Interviewer: One serine stands out in this site, at the position where carrier domains typically bear their phosphopantetheine arm. The target is a carrier domain-containing protein from Acidithiobacillus ferrivorans, and the binder is an antibody Fv.

Target sequence: MSIPEDLRTTVLTSVANFLGGNPAAIKPESNLEEDLQLDSTDIVDIFVDLEKKLKISLTGVKFADLKTVNGLIEAVAARMPELLA

Starting design: VH: QVQLVQSGAEVKETGESLNISCKVSGNSSTYQFISWVRQMPGNGLEWMGRIYLEDSETNYRPSFQGHVTISADKSTSTAYLQWRSLKASDTAMYYCARSYRRTKESYGPFPPLDIWGQGTMVTVSS VL: EIVMTQSPLTLPVTPGAPASISCRSSQSLPEYLDLSFLDWYLQKPGQSPQLLIYLASIRFSGVPDRFSGSGSGTDFTLKISRVEAEDVGVYYCMQRDTGYDFGQGTRLEIK

Folding the sequences together gives this model.
Amino acid sequence: MSIPEDLRTTVLTSVANFLGGNPAAIKPESNLEEDLQLDSTDIVDIFVDLEKKLKISLTGVKFADLKTVNGLIEAVAARMPELLA
Amino acid sequence: QVQLVQSGAEVKETGESLNISCKVSGNSSTYQFISWVRQMPGNGLEWMGRIYLEDSETNYRPSFQGHVTISADKSTSTAYLQWRSLKASDTAMYYCARSYRRTKESYGPFPPLDIWGQGTMVTVSS
Amino acid sequence: EIVMTQSPLTLPVTPGAPASISCRSSQSLPEYLDLSFLDWYLQKPGQSPQLLIYLASIRFSGVPDRFSGSGSGTDFTLKISRVEAEDVGVYYCMQRDTGYDFGQGTRLEIK
Repeated sequence: MSIPEDLRTTVLTSVANFLGGNPAAIKPESNLEEDLQLDSTDIVDIFVDLEKKLKISLTGVKFADLKTVNGLIEAVAARMPELLA
Repeated sequence: QVQLVQSGAEVKETGESLNISCKVSGNSSTYQFISWVRQMPGNGLEWMGRIYLEDSETNYRPSFQGHVTISADKSTSTAYLQWRSLKASDTAMYYCARSYRRTKESYGPFPPLDIWGQGTMVTVSS
Repeated sequence: EIVMTQSPLTLPVTPGAPASISCRSSQSLPEYLDLSFLDWYLQKPGQSPQLLIYLASIRFSGVPDRFSGSGSGTDFTLKISRVEAEDVGVYYCMQRDTGYDFGQGTRLEIK
């Protein structure tokens, strides 16, 4: 089951908002802290924003599991109801 | 590097007005909030409210709503705490403290108070 | 508004000994990414408060590793493995999930 492009775009847009940049310029392999310089507070804010936008619960996702932008996308996709079948 | 510099100590009488300030100096590329924190003599810390410097949007602790006014002047990067009529119970040390976010709009918890001013002692005699 | 209750209110400690400070919230603090929005501040004598621990367990920049924080829900703990003279002051917990609410403070003293 592939991750929908609109979901990837939603996650990238949320990250880009915190960076003040273009979603298209963010590489999926980028490290959230080391490459994008997002601290733990920023990452929580992105996380809560995504919960609200997507109307999902990200309960059980751990900070240590969110290393890269792809890691964030995958964590969100794992909690989307239509992707859990 | 961000620093918060507060106005000097004040000795006032009951019924007088007062405006104390907190100037933010240094470069910042983030959305900064300034909180005011009261410390009454011999007591702990009590958050009063905060203001977003750019547009003066404020949040007050309900118990302080209507008793003080928090304002800002973005052209000078200065926040203010104001009383129209001081009471003896306003005698306290007042700190300003900074918090920030990368975006103004967030549904998440408040950010930490990572930088503090030196404090302004306000003494109100009856 | 969340009431934060610290104990003890005064903590005399022999130099080099461990110290433990408790902070209890009046309601459970929700977790985000298994992080609790509970910070610890130190106010040394005559100084402004300074951030010590954030997110219950993460040391702020420059804070020695003898300081550690733990806890979740309603119960949080700050520990100092070996108290030094420079650690004297008042320690405050603060919740920041909804607004900011400080505990009443714990005065750490060297005896």

How do they meet?

Designer: Heavy CDR3 reaches the target's Phe18, Asp42, Asp45 and Asp49. Light CDR1 covers a hydrophobic patch around Val44, Phe47 and Phe63, near that serine, Ser40. All structures and binding effects here are computed, with no experimental measurement behind them. Numbering runs sequentially along each chain; residues marked heavy or light are the binder's, and the rest are the target's.

Interviewer: The first trial is light Leu33Met. The leucine nestles among Ile43, Val44, Phe47, Val61, Lys62, Phe63 and Leu66. If I introduce methionine, does binding go down?

Designer: Yes, it is predicted to drop. The variant has no reliable pose, so I can only infer that a longer, more flexible side chain suits the pocket less well.

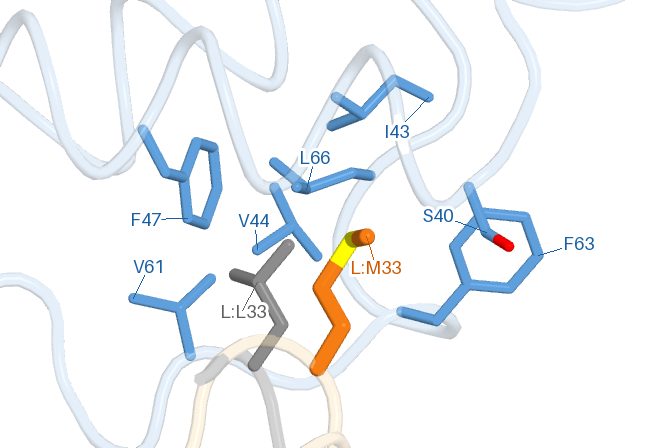
Light Leu33Met among the target's Ile43, Val44, Phe47 and Phe63, with the old side chain gray, the new one orange and target residues blue. Here and below, any dashes link polar atoms that lie close in one sampled model; a bond that most other predictions lack is treated as absent in the text.

Interviewer: Next door, light Asp34 only grazes Val61 and Lys62. What is light Asp34Gly likely to do to binding?

Designer: Likely diminish it. The placement becomes uncertain, and such faint contacts hardly explain the loss. Glycine may loosen the loop that presents light Leu33.

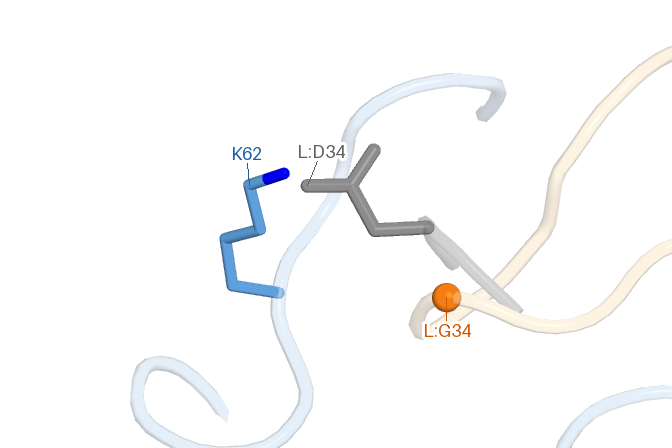
Light Asp34Gly beside the target's Lys62.

Interviewer: In CDR3, heavy Tyr100 has no steady contact, while heavy Arg101 forms a salt bridge with Asp45. Should heavy Tyr100Met/Arg101Glu be avoided?

Designer: Yes, predicted binding falls, and no dependable pose emerges. Glutamate would bring negative charge toward Asp45, a plausible cause, but the two replacements cannot be judged separately.

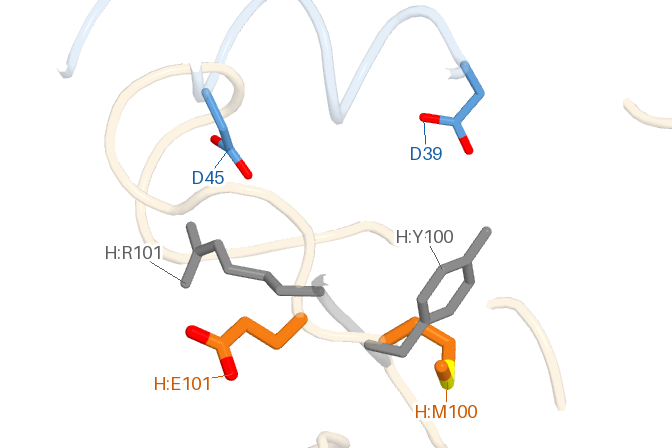
Heavy Tyr100Met/Arg101Glu laid onto the earlier design's pose, with the target's Asp39 and Asp45.

Interviewer: Light Tyr32 rests against Val44 and Val48, and light Tyr54, in the framework, just brushes Ser40. Say whether light Tyr32Arg/Tyr54Leu raises binding.

Designer: It does in the predictions, and this becomes the best design so far. The arginine keeps the Val48 contact and forms a salt bridge with Glu51, while the leucine still only brushes Ser40. Light Asp34 also settles against Lys62, light Leu55 against Ser40 and light Ile58 against Phe63. Arginine seems suited to this edge of the patch, with its stem on a hydrophobic surface and its tip at an acid, though the gain belongs to the pair. Both replacements carry forward.

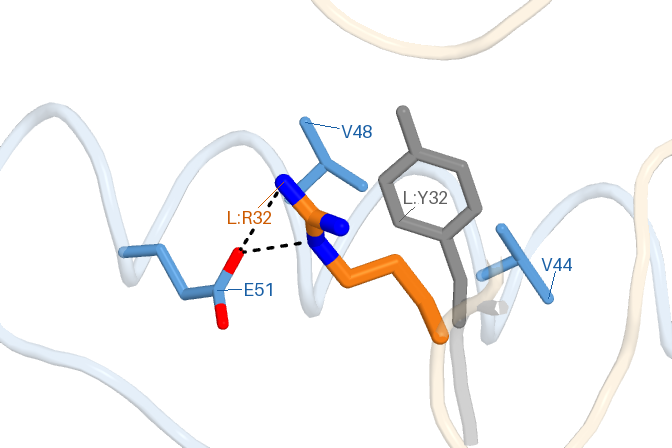
Light Tyr32Arg with the target's Val44, Val48 and Glu51.

Interviewer: Heavy Arg102 lies against Phe18, Leu38 and Asp42, makes a salt bridge with Asp42 and hydrogen-bonds to the Gln37 backbone. How should heavy Arg102Val rank against the best design so far?

Designer: Far below it in predicted binding. There is no trustworthy pose to inspect, but valine is short and uncharged, so it could supply neither the salt bridge nor the hydrogen bond.

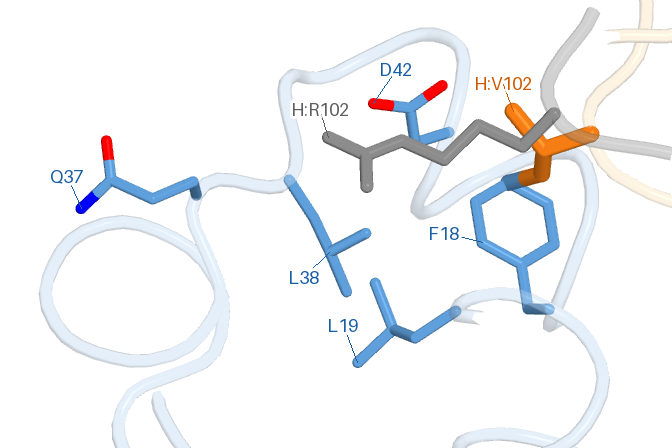
Heavy Arg102Val near the target's Phe18, Gln37, Leu38 and Asp42.

Interviewer: Heavy Ser106 hydrogen-bonds to Asp49. How does heavy Ser106His alter the way the binder recognises the target?

Designer: Modelled recognition worsens. Histidine finds no steady contact, heavy Tyr107 loses its packing and backbone hydrogen bond with Asp49, and light Leu55 leaves Ser40. Heavy Glu105 also ends up near Asp49, acid beside acid. The small serine probably lets this stretch of loop sit close.

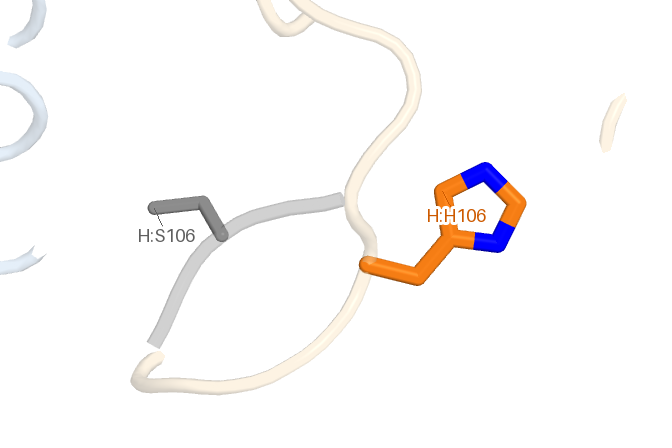
Heavy Ser106His, with the old binder laid onto the new pose and no target residue close enough to be drawn.

Interviewer: Light Phe37 leans on Val44. If I introduce light Phe37Asn, does binding go down?

Designer: Yes, computed binding drops. Asparagine makes no lasting contact, light Leu33 loses Ile43, and the hydrogen bonds from heavy Ser106 and heavy Tyr107 to Asp49 disappear. The ring may both cover Val44 and support the neighbouring loops, which a small polar group would do poorly.

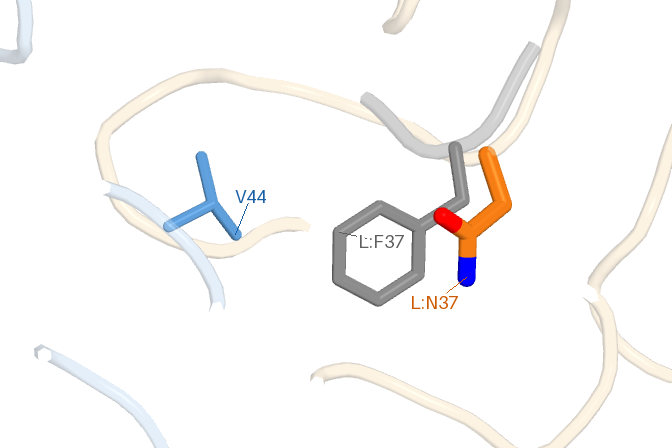
Light Phe37Asn beside the target's Val44.

Interviewer: Back to heavy Arg102, which lies along Phe18 and Leu38 and bonds to Gln37 and Asp42. What is heavy Arg102Phe likely to do?

Designer: Likely diminish binding sharply, and the pose is unresolved. A ring could in principle pack with Phe18, but it offers nothing to the Asp42 carboxylate or the Gln37 backbone. Bulk alone appears insufficient.

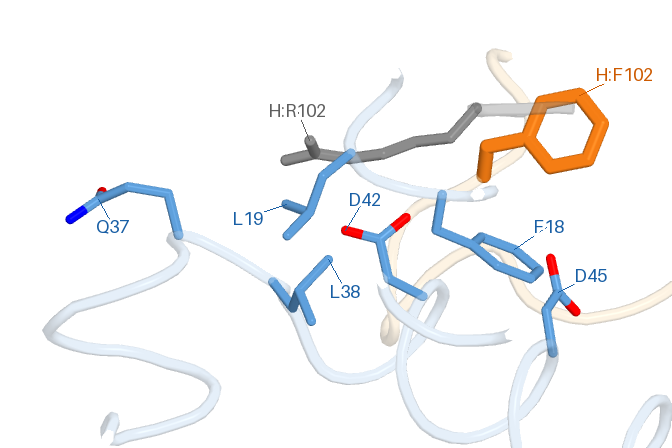
Heavy Arg102Phe laid onto the earlier design's pose, near the target's Phe18, Gln37, Leu38 and Asp42.

Interviewer: In the best design so far, light Leu33 fills its hydrophobic pocket and shares a backbone hydrogen bond with Phe63. Should light Leu33Ala be avoided?

Designer: Not necessarily; it is predicted to be about neutral. Alanine keeps Phe47, Phe63 and the backbone bond, but gives up the rest of the pocket. Light Asp34 gains a hydrogen bond to the Phe63 backbone, while heavy Tyr100 loses one it has formed with Asp39. Placing the backbone may matter more here than filling the pocket. With no gain, leucine stays.

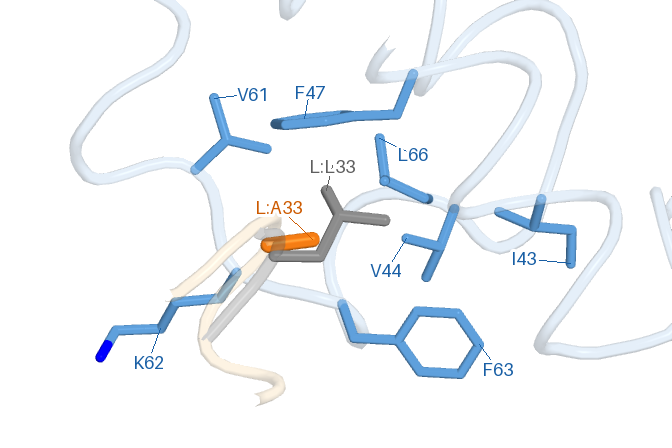
Light Leu33Ala with the target's Phe47, Phe63 and surrounding pocket residues.

Interviewer: The next trial is heavy Arg102Glu/light Ile58Leu. The arginine has its Phe18, Leu38, Gln37 and Asp42 contacts, and the isoleucine, in light CDR2, touches Phe63. Say whether this raises binding.

Designer: It doesn't; it lowers predicted binding greatly. Leucine still touches Phe63. Glutamate keeps Phe18, but loses the Gln37 bond and puts a like charge beside Asp42. I suspect the charge reversal, given the other results at that position, although neither replacement is isolated.

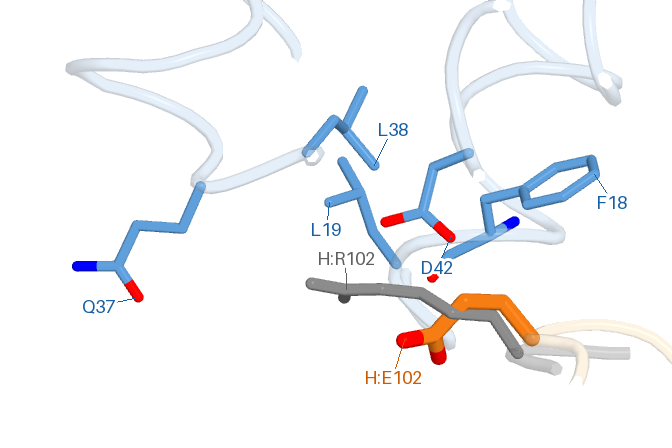
Heavy Arg102Glu near the target's Phe18, Gln37, Leu38 and Asp42.

Interviewer: Light Arg32 touches Val48 and pairs with Glu51, and light Asp34 lies against Lys62. Where should light Arg32Gly/Asp34Asn rank?

Designer: Far below the best design so far, by prediction, and without a convincing pose. Glycine removes the side chain that reaches Glu51, and asparagine removes a negative charge near Lys62. Either or both could be responsible.

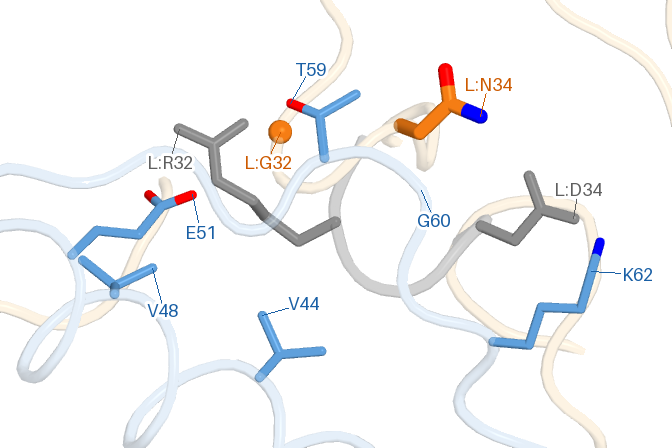
Light Arg32Gly/Asp34Asn with the target's Val48, Glu51 and Lys62.

Interviewer: Take heavy Arg102 again, set against Phe18 and Leu38 and bonded to Gln37 and Asp42. How does heavy Arg102Tyr alter recognition?

Designer: Predicted recognition becomes far worse, with no settled pose. Tyrosine can donate a hydrogen bond, but like valine, phenylalanine and glutamate it lacks positive charge. The position seems to need arginine's combination of reach, charge and hydrogen bonding.

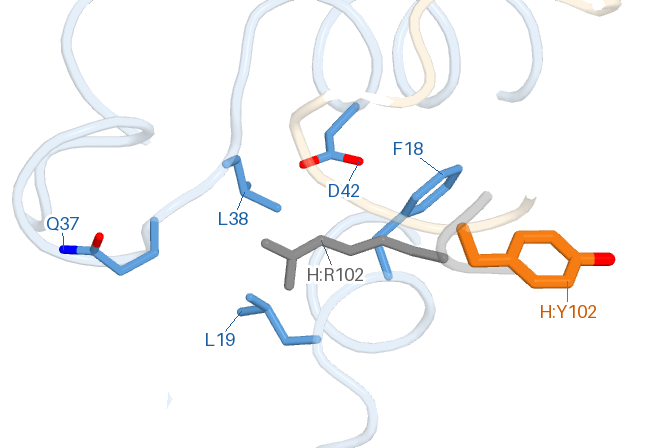
Heavy Arg102Tyr laid onto the earlier design's pose, near the target's Phe18, Gln37, Leu38 and Asp42.

Interviewer: Light Leu33 sits among Ile43, Phe47, Leu66 and their neighbours, its backbone bonded to Phe63. If I introduce light Leu33Phe, does binding go down?

Designer: Yes, it drops in the model. The ring reaches Leu58 but loses Ile43, Lys62 and Leu66, and the backbone bond moves from Phe63 to Gly60. Heavy Ser106 and heavy Tyr107 also let go of Asp49. Together with methionine and alanine, this suggests that the pocket tolerates a smaller side chain better than a longer or bulkier one.

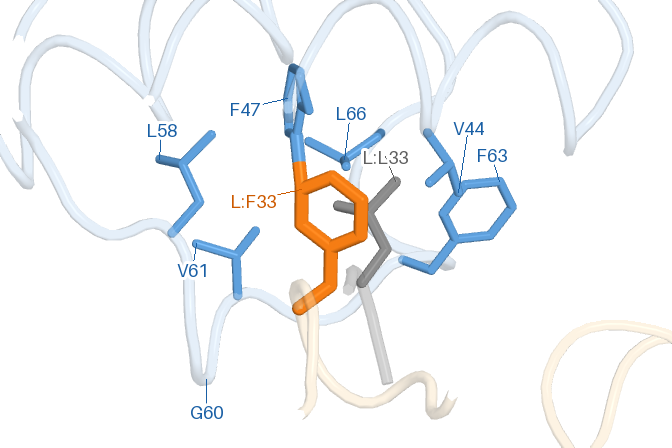
Light Leu33Phe among the target's Phe47, Leu58, Gly60 and Phe63.

Interviewer: Heavy Thr103 rests on Asn17 and Phe18. What is heavy Thr103Val likely to do?

Designer: Likely enhance binding, so it carries forward into the best design so far. Valine touches the same residues, and light Leu55 loses Ser40, so the contacts alone don't explain the gain. Exchanging a hydroxyl for a methyl preserves the shape and probably gives Phe18 a better nonpolar neighbour.

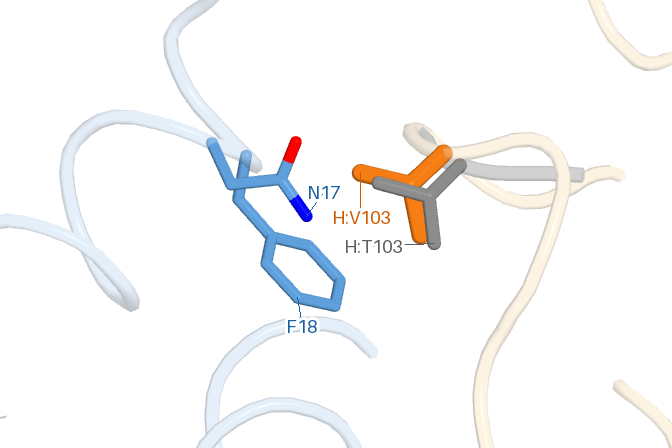
Heavy Thr103Val against the target's Asn17 and Phe18.

Interviewer: Light Ile58 touches Phe63. Should light Ile58Lys be avoided?

Designer: Yes, expected binding drops. Lysine has no stable contact, light Arg32 slips away from Val48 and from Phe47, which it also touches by this stage, and heavy Tyr100 loses its bond to Asp39. A new hydrogen bond from heavy Ser106 to Asp45 evidently doesn't compensate. Even on an acidic target, positive charge seems unhelpful where the partner is a hydrophobic ring.

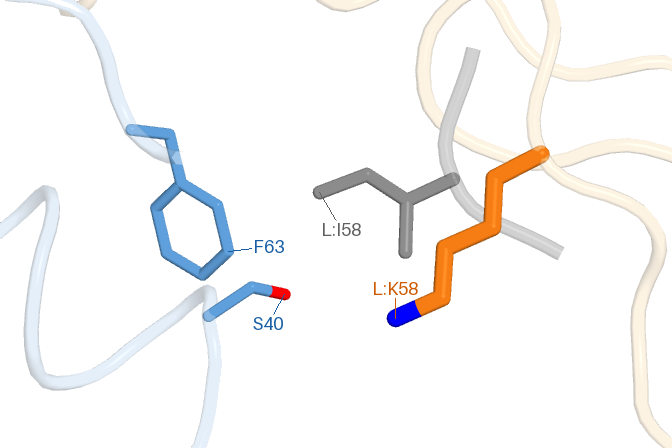
Light Ile58Lys near the target's Ser40 and Phe63.

Interviewer: Which design is best overall?

Designer: The one carrying light Tyr32Arg/Tyr54Leu and heavy Thr103Val. Its predicted binding is far better than that of the start, and the modelled interface is moderately confident.

Final design: VH: QVQLVQSGAEVKETGESLNISCKVSGNSSTYQFISWVRQMPGNGLEWMGRIYLEDSETNYRPSFQGHVTISADKSTSTAYLQWRSLKASDTAMYYCARSYRRVKESYGPFPPLDIWGQGTMVTVSS VL: EIVMTQSPLTLPVTPGAPASISCRSSQSLPERLDLSFLDWYLQKPGQSPQLLILLASIRFSGVPDRFSGSGSGTDFTLKISRVEAEDVGVYYCMQRDTGYDFGQGTRLEIK

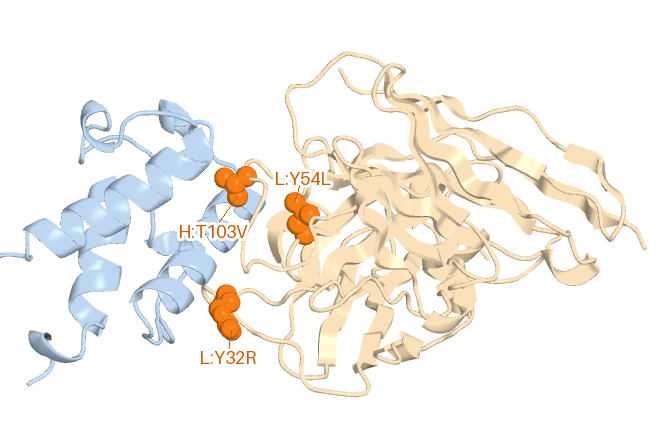
The whole final complex, with the target pale blue, the binder pale orange and the side chains that differ from the start as orange spheres.

Interviewer: So what does this target want from a binder?

Designer: The predictions favor positive charges placed at particular acids. The clearest case is heavy Arg102, which meets Asp42 and the Gln37 backbone while lying on Phe18. Heavy Arg101 at Asp45 and light Arg32 at Glu51 fit the same pattern, though their evidence comes from paired replacements. Near Asp49, the small polar heavy Ser106 is favored, with heavy Tyr107 bonding through its backbone.

The hydrophobic surfaces favor nonpolar partners: valine at heavy 103 against Phe18, phenylalanine at light 37 against Val44, and isoleucine at light 58 against Phe63. Light 33 does best with leucine or alanine, its backbone bonded to Phe63, and light 34 is best left as aspartate beside Lys62.

The predictions argue against replacing heavy Arg102, facing the target's acids with more acids, enlarging light 33 or heavy 106, putting glycine into this stretch of light CDR1, and setting polar or charged groups against Val44 and Phe63.